User: Here is a minibinder for the NTR domain of bovine complement C4. How does the starting design sit on it?

Target: CPRQRRALERGQQDLEGYRMKFACYSPRVDYGFQVKVLREDSRAAFRLFETRITQVLHFTKDARATADQTRNFLVRASCRLQLEPGKEYLIMGLDGATYDLKGDPQYLLDSNSWIEEMPSERMCQSTRHRTPCAQLNSFLQEYGTQGC

Starting design: MSNAEKGQKYFDQLIELLAKENKEIHYLMVLLKKATEGGDEEEDYQDQYDFLSKMEKKLQNDPEALSLLLKARKYFKKARDEVRAQ

Predicted starting complex, target first:
């Protein structure tokens, strides 16, 4: 099951360098997106999260992914992953898109997925969160523009 | 063959049977197989068991599919029980 990483929560480990290592070196991820969750649905053995892409960081098989498009993410129903409608997330994964019955790309989330809630601008204004936010923004800028 | 291998064998036979008969269930089975690939933990076998239990009513009018479903579920339950006993 996937686990959500929360750089800004008390007691969380500093994520400096780990995002780039995950994306590029252990092994290289097949996709990376920033997404806003629109709704959650149930699909038999799966929970489905309908999202809107806010930024494309990387893709190999989903060549048509762009900002404002919808992409679905699925997880096994037994997993405790909580993605809240209205919130934005960084999602990266080692396995590329699968396809639904209509032929539209979708993504299976598992233990090899990086899932991290994006902090608000207000949270990043605090002294406590300034460094974790700067580290996240540095990763997004570097990875989103130059890749690996 | 182990109980897990027997469960997967009948699960795979059910995938093949449903490929043209019921595309929706086939799609879900292929997805679950991918999601549990390489897994040998109690949670993996429990998810496979629970999925097949949910599909039983949907396949009750297809005796061949139901037979494969019940066999796959039986062996995944045995595999789960073996892990619990360790």
């Amino acid at each position: 099951c996937p686990r959500q990483r929360r750089a800004l929560e008390r007691g969380q480990q500093d994520l400096e360098g780990y995002r780039m290592k995950f994306a590029c070196y252990s092994p290289r991820v097949d996709y990376g997106f920033q997404v806003k969750v629109l709704r959650e649905d149930s699909r038999a053995a799966f929970r489905l999260f309908e999202t809107r892409i806010t930024q494309v960081l990387h893709f190999t098989k989903d060549a048509r992914a762009t900002a404002d498009q919808t992409r679905n993410f699925l997880v096994r129903a037994s997993c405790r992953l909580q993605l809240e409608p209205g919130k934005e997330y960084l999602i990266m994964g080692l396995d590329g898109a699968t396809y639904d019955l209509k032929g539209d790309p979708q993504y299976l989330l598992d233990s090899n997925s990086w899932i991290e809630e994006m902090p608000s601008e207000r949270m990043c204004q605090s002294t406590r969160h300034r460094t974790p936010c700067a580290q996240l923004n540095s990763f997004l800028q570097e990875y989103g523009t130059q890749g690996c | 063959m182990s109980n897990a291998e027997k469960g997967q064998k009948y699960f795979d036979q059910l995938i093949e049977l449903l490929a043209k008969e019921n595309k929706e269930i086939h799609y879900l089975m292929v997805l679950l197989k991918k999601a549990t690939e390489g897994g040998d933990e109690e949670e993996d076998y429990q998810d496979q068991y629970d999925f097949l239990s949910k599909m039983e009513k949907k396949l009750q009018n297809d005796p061949e599919a139901l037979s494969l479903l019940l066999k796959a579920r039986k062996y995944f339950k045995k595999a789960r029980d073996e892990v619990r006993a360790q």

Model: It uses its second and third helices. On helix 2, Leu31, Leu32 and Ala35 gather around the target's Phe46, part of a hydrophobic patch with target Leu108, while Glu24 and Tyr27 lie against target Leu101. On helix 3, Asp44 and Asp47 form salt bridges with target Arg76. All structures and binding changes here are computed, not measured in the lab.

User: Compare each binder mutation with the incumbent, the best design so far. Leu31 rests on target Phe46 and Leu108. In your view, is Leu31 to Met a gain or a loss?

Model: Seemingly a loss in predicted binding. Methionine keeps both contacts and reaches target Thr98, but binder Ala35 comes off target Phe46. The longer chain may disturb the packing beside it.

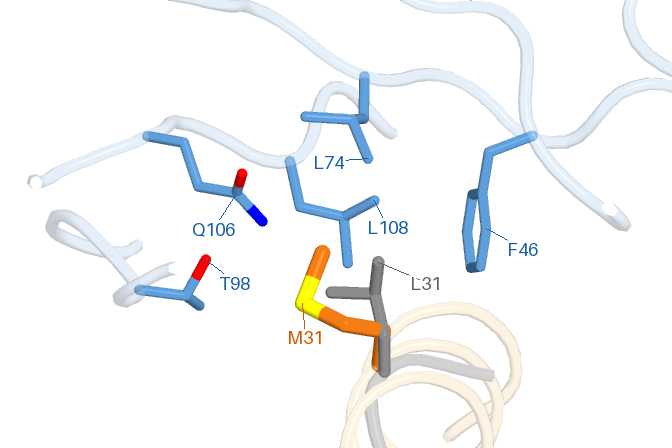
Leu31 to Met near target Phe46, Thr98 and Leu108, with the old side chain gray, the new one orange and target residues blue. In every panel, a dashed line is a polar contact in that particular model; the text follows the consensus of the predictions, so the two can differ.

User: Tyr27 lies against target Asp100 and Leu101 and hydrogen-bonds to Gln106. Gain, loss or no change from Tyr27 to Leu?

Model: A predicted loss. Leucine only grazes target Thr98, Tyr99 and Leu101, and neighboring contacts rearrange. It probably lacks the ring's reach, and it has no hydroxyl for the hydrogen bond.

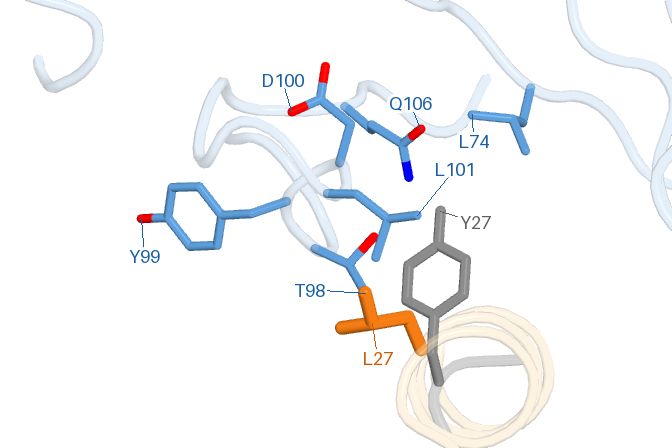
Tyr27 to Leu, with target Asp100, Leu101 and Gln106.

User: Glu24 leans on target Leu101. Is Glu24 to Asp predicted to strengthen or weaken binding?

Model: Predicted to weaken it. Aspartate hardly reaches target Leu101, and binder Phe51 leaves target Ala45. Holding the charge closer to the helix may be unfavorable, but the contacts do not settle the cause.

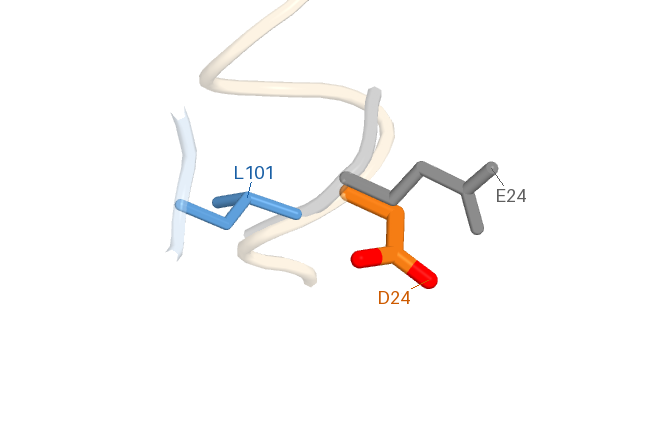
Glu24 to Asp beside target Leu101.

User: Back to Leu31, on target Phe46 and Leu108. Is it correct that Leu31 to Tyr outperforms the incumbent?

Model: No, it is predicted to underperform badly. This design cannot be placed on the target with confidence, so its contacts are unknown. A bulky ring may simply not fit here.

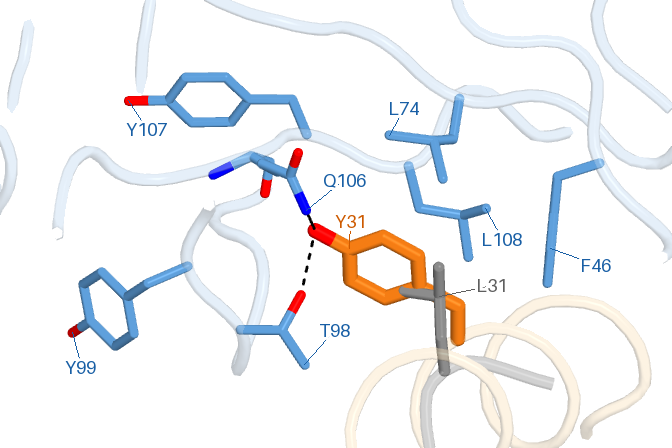
Leu31 to Tyr, with target Phe46, Gln106 and Leu108.

User: Asn61 sits in a loop with no lasting target contact. I'm considering ordering Asn61 to Asp. Does it bind better or worse?

Model: Neither; predicted binding is about the same, so the starting design stays. Aspartate also makes no stable contact, which probably explains it. Binder Phe51 loses target Ala45 here too, at no evident cost.

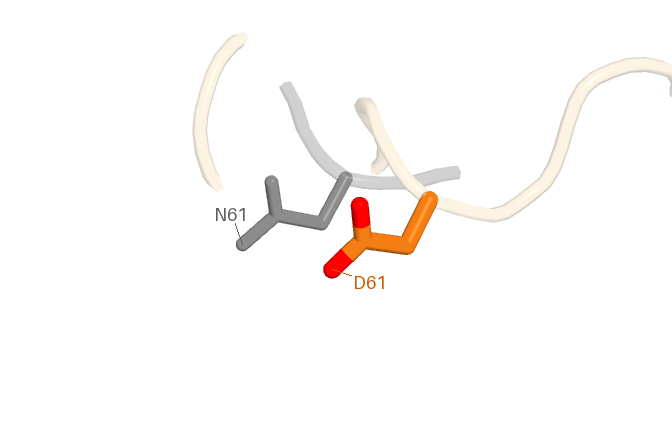
Asn61 to Asp, with no target residue close enough to draw.

User: Leu28 touches target Ala44. Real talk, is Leu28 to Trp bad news for binding?

Model: No, mildly good news: predicted binding rises slightly, and this design becomes the incumbent. Tryptophan keeps target Ala44 and adds Arg43, Phe46 and Leu74. Its broad ring plausibly covers more of the hydrophobic patch.

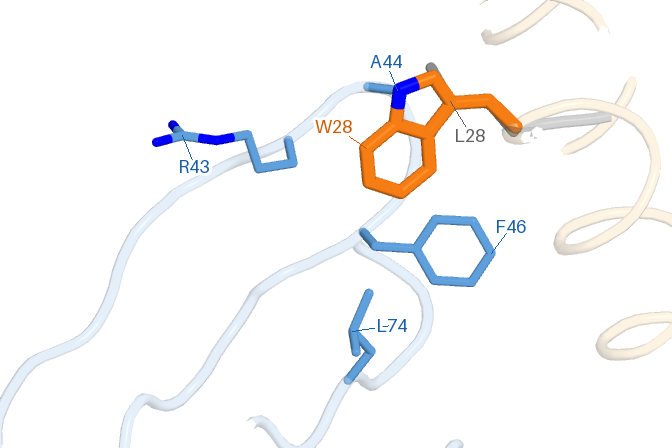
Leu28 to Trp, with target Arg43, Ala44, Phe46 and Leu74.

User: Tyr27 still meets target Asp100, Leu101 and Gln106. Would you call Tyr27 to Val a gain or a loss?

Model: A loss, by the prediction. Valine merely brushes target Tyr99, Leu101 and Gln106. Binder Leu31 picks up packing while Lys34 sheds it. As with leucine, a smaller aliphatic group seems unable to replace tyrosine's ring and hydrogen bond.

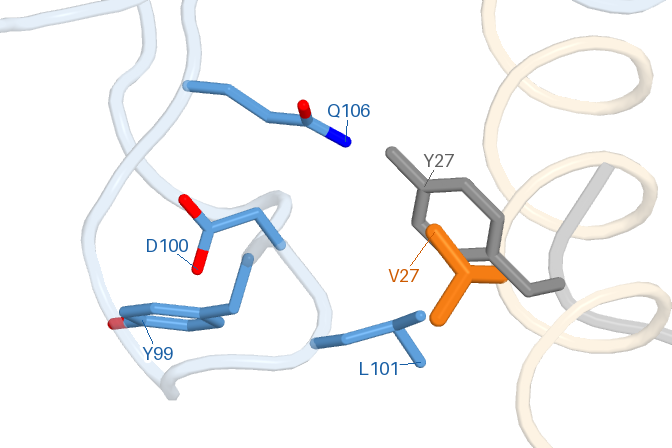
Tyr27 to Val, with target Tyr99, Asp100, Leu101 and Gln106.

User: Thr36, in the loop after helix 2, rests against target Arg76. Gain, loss or no change from Thr36 to Val?

Model: A slight predicted gain, so Val36 joins Trp28 in the incumbent. Valine touches the same arginine, so the contacts offer no explanation. A methyl in place of the hydroxyl might better suit the arginine's aliphatic stem.

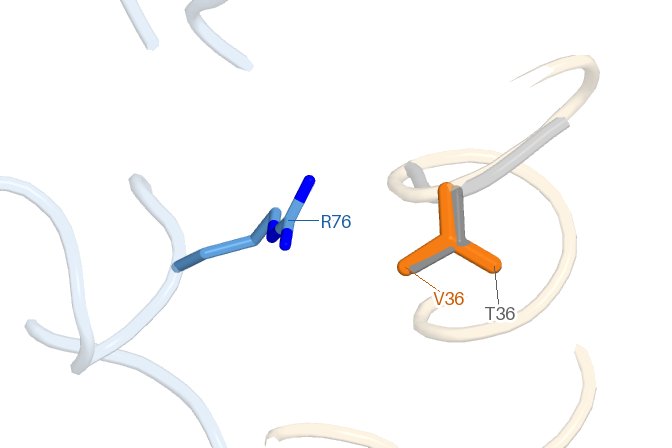
Thr36 to Val beside target Arg76.

User: Ala35 nestles among target Phe46, Arg76 and Leu108. Is Ala35 to Tyr expected to strengthen or weaken binding?

Model: Expected to weaken it greatly. Tyrosine keeps those partners and hydrogen-bonds to the backbone of target Leu109. However, binder Leu32 loses target Phe46, and binder Lys34 trades its packing on target Thr98 and Leu108 for a salt bridge to Asp95. The ring probably wedges the helix out of position, which the new bonds cannot offset.

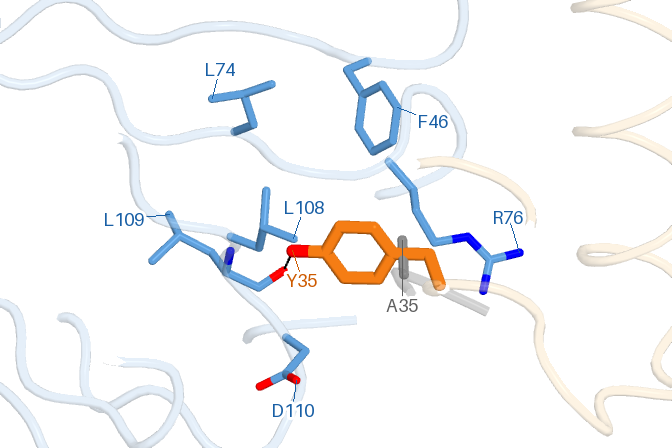
Ala35 to Tyr, with target Phe46, Arg76, Leu108 and Leu109.

User: Take Glu24 again, against target Leu101. Is it fair to say Glu24 to Leu outperforms the incumbent?

Model: No, predicted performance is on par, and Glu24 stays. Leucine only skims target Leu101, which suggests that neither the negative charge nor close packing is essential at this position.

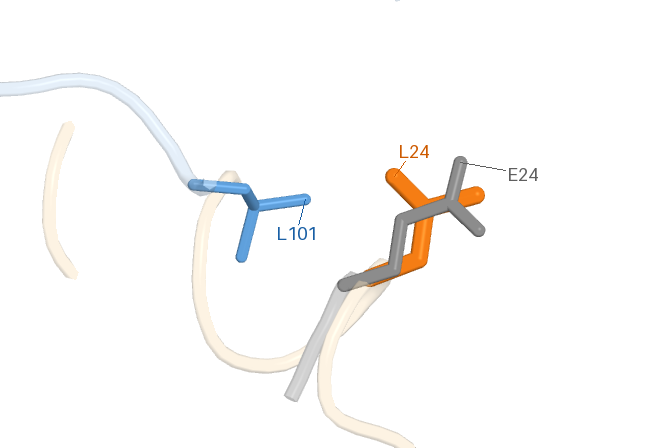
Glu24 to Leu beside target Leu101.

User: In the incumbent, Leu31 contacts target Phe46 and Thr98. If I order Leu31 to Thr, should I expect better or worse binding?

Model: Neither; it is modelled as about the same, so Leu31 stays. Threonine keeps target Phe46 and hydrogen-bonds to Gln106, while other contacts come and go. A smaller residue seems to fit, perhaps with the polar bond making up for lost packing.

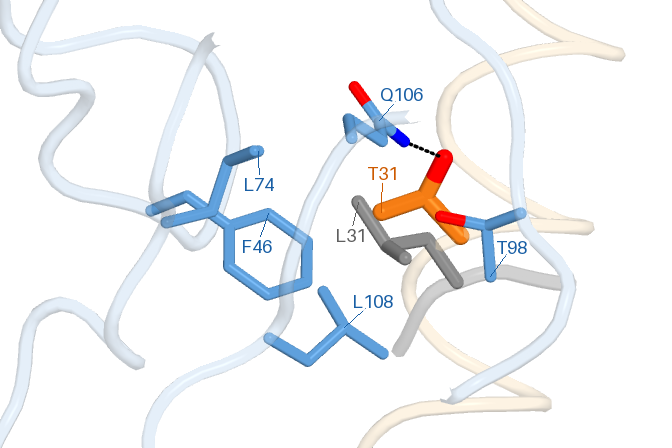
Leu31 to Thr, with target Phe46, Thr98 and Gln106.

User: Glu43, on helix 3, hydrogen-bonds through its backbone to target Arg76. Is Glu43 to Gln bad news?

Model: No, good news: predicted binding rises, and Gln43 joins Trp28 and Val36 in the incumbent. Glutamine settles against target Ser78. Binder Glu37 now reaches target Asp110 and the backbone of Cys1, although binder Val36 leaves target Arg76 and binder Leu32 leaves target Ala45. Removing a charge from this acidic stretch of the binder may let the loop lie differently on the target.

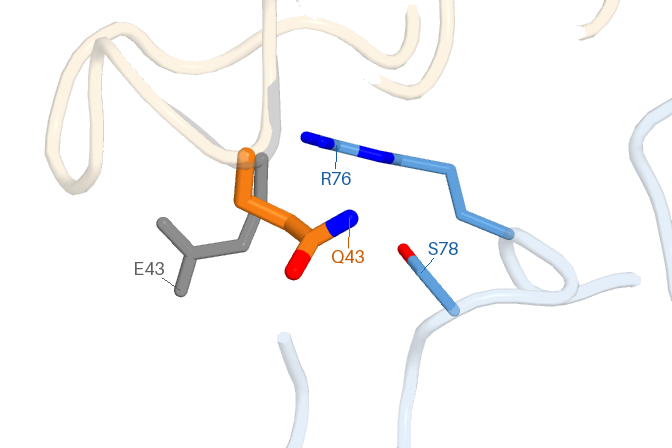
Glu43 to Gln, with target Arg76 and Ser78.

User: Glu37 now hydrogen-bonds to target Cys1 and Ser111, and lies against Asp110 despite their like charges. Gain, loss or no change from Glu37 to Ala?

Model: A computed loss. Alanine has no lasting hold on the target. The hydrogen bonds and packing apparently outweigh any repulsion from target Asp110.

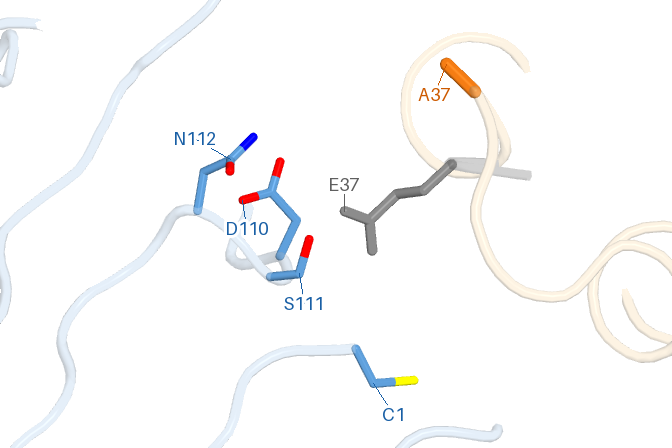
Glu37 to Ala, with target Cys1, Asp110 and Ser111.

User: Asp47 forms a salt bridge with target Arg76 and a hydrogen bond with Ser78. Is Asp47 to Glu predicted to strengthen or weaken binding?

Model: Predicted to weaken it. Glutamate keeps both interactions and adds packing on target Arg76 and a bond to the Ser78 backbone, so the contacts do not explain the drop. Possibly the longer, more flexible chain costs more to hold in place.

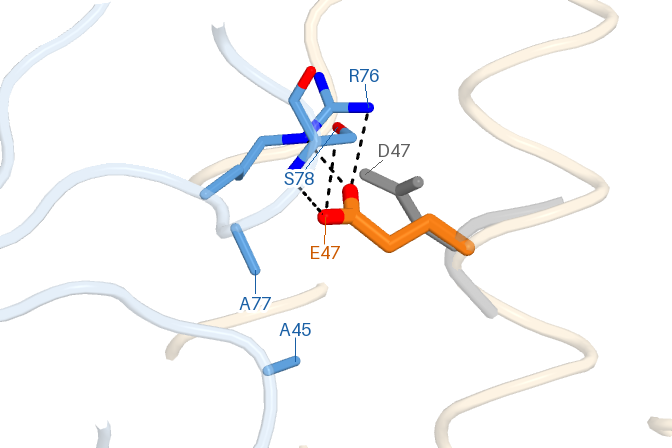
Asp47 to Glu, with target Arg76 and Ser78.

User: Trp28 covers target Arg43, Ala44, Phe46 and Leu74. Is it correct that the reversal, Trp28 to Leu, outperforms the incumbent?

Model: No, the two are on par in the prediction, and Trp28 stays. Leucine makes only glancing contact with target Ala44 and Phe46, but binder Lys34 and Lys54 gain bonds to target Asp95 and Ala44, respectively. These may compensate, and tryptophan's earlier advantage is only slight.

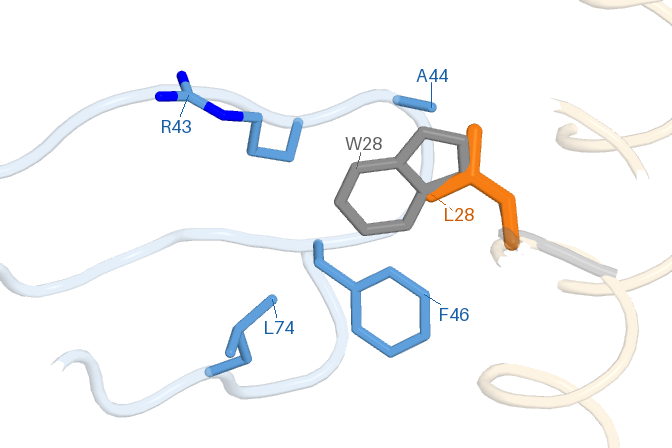
Trp28 to Leu, with target Arg43, Ala44, Phe46 and Leu74.

User: Leu31 now rests on target Phe46 alone. Before I order Leu31 to Phe, does it bind better or worse?

Model: Far worse; predicted binding drops sharply. Phenylalanine touches target Phe46, Leu74 and Leu108, but binder Glu37 loses target Cys1 and Asp110. Together with methionine and tyrosine, this suggests that extra length or bulk here displaces other parts of the interface.

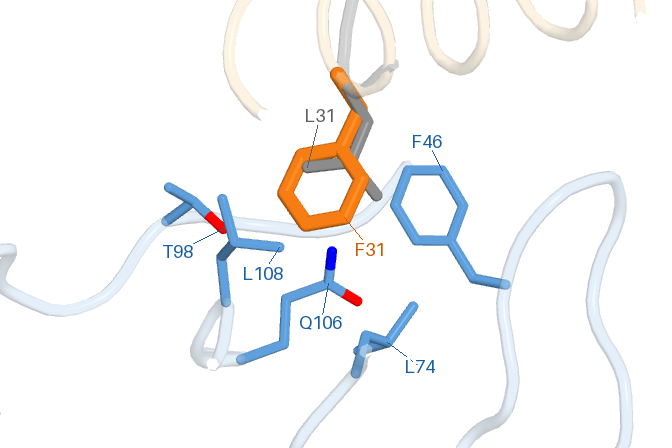
Leu31 to Phe, with target Phe46, Leu74 and Leu108.

User: Glu24 still leans on target Leu101. Frankly, is Glu24 to Tyr bad news?

Model: Yes, predicted binding suffers heavily. The new tyrosine scarcely meets target Tyr99, and binder Tyr27 loses target Asp100, Leu101 and Gln106. A large ring one helical turn away probably dislodges Tyr27.

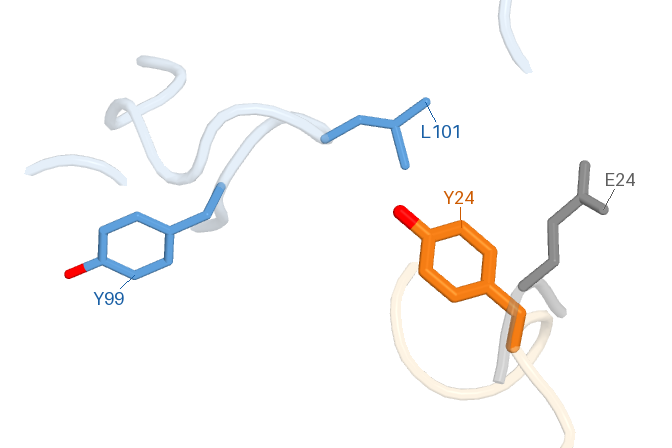
Glu24 to Tyr, with target Tyr99 and Leu101.

User: Glu37 holds target Cys1 and Ser111 and sits against Asp110. Do you see Glu37 to Gly as a gain or a loss?

Model: Seemingly a loss in computed binding. Glycine makes no stable contact, and new salt bridges from binder Glu24 and Lys34 to target Arg43 and Asp95 do not make up the difference. As with alanine, the loop probably misses glutamate's reach and hydrogen bonds.

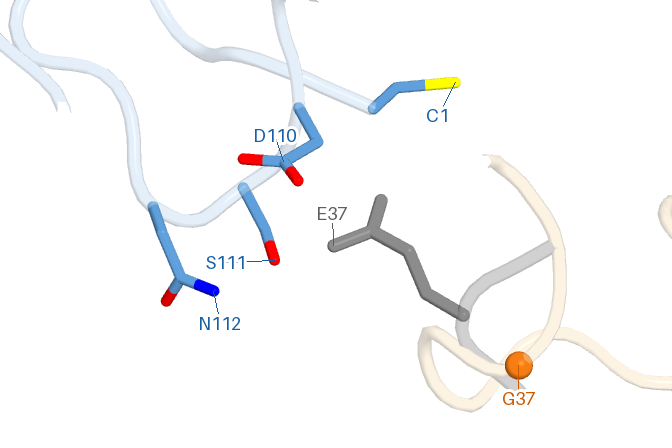
Glu37 to Gly, with target Cys1, Asp110 and Ser111.

User: Which design comes out best overall?

Model: The one carrying Leu28 to Trp, Thr36 to Val and Glu43 to Gln. It is predicted to bind far better than the start, and its interface is modelled with confidence.

Final design: MSNAEKGQKYFDQLIELLAKENKEIHYWMVLLKKAVEGGDEEQDYQDQYDFLSKMEKKLQNDPEALSLLLKARKYFKKARDEVRAQ

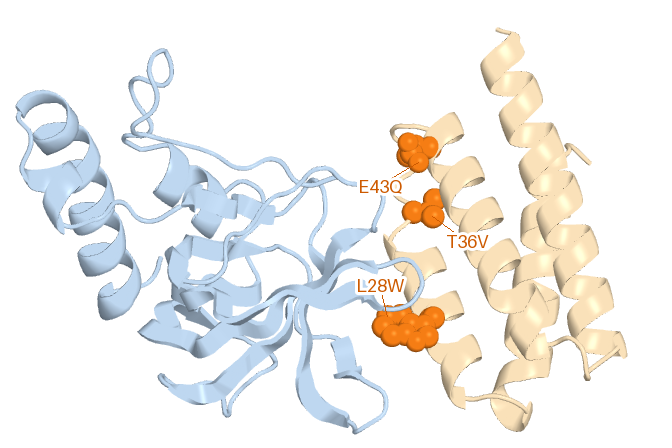
The whole final complex, with the target pale blue, the binder pale orange and side chains that differ from the start as orange spheres.

User: So what does this target want from a binder?

Model: The predictions favor a helix lying close against the target's Phe46 and Leu108. On the binder, that means a small alanine at 35, leucine or the smaller threonine at 31, and Leu32 alongside. Position 27 favors tyrosine, which reaches target Asp100, Leu101 and Gln106. Binder Trp28 and Val36 each bring a slight predicted gain, though leucine does about as well at 28 once the other mutations are present.

On the polar side, binder Asp44 and Asp47 pair with target Arg76, and aspartate is preferred to glutamate at 47. The predictions also favor neutral glutamine at binder position 43, and glutamate at 37 for its hydrogen bonds to target Cys1 and Ser111.

They weigh most heavily against aromatic rings at binder positions 24, 31 and 35. They also disfavor methionine at 31, aspartate at 24 and trimming Tyr27 or Glu37. A residue that gains contacts can still lower predicted binding, especially when its neighbors lose theirs.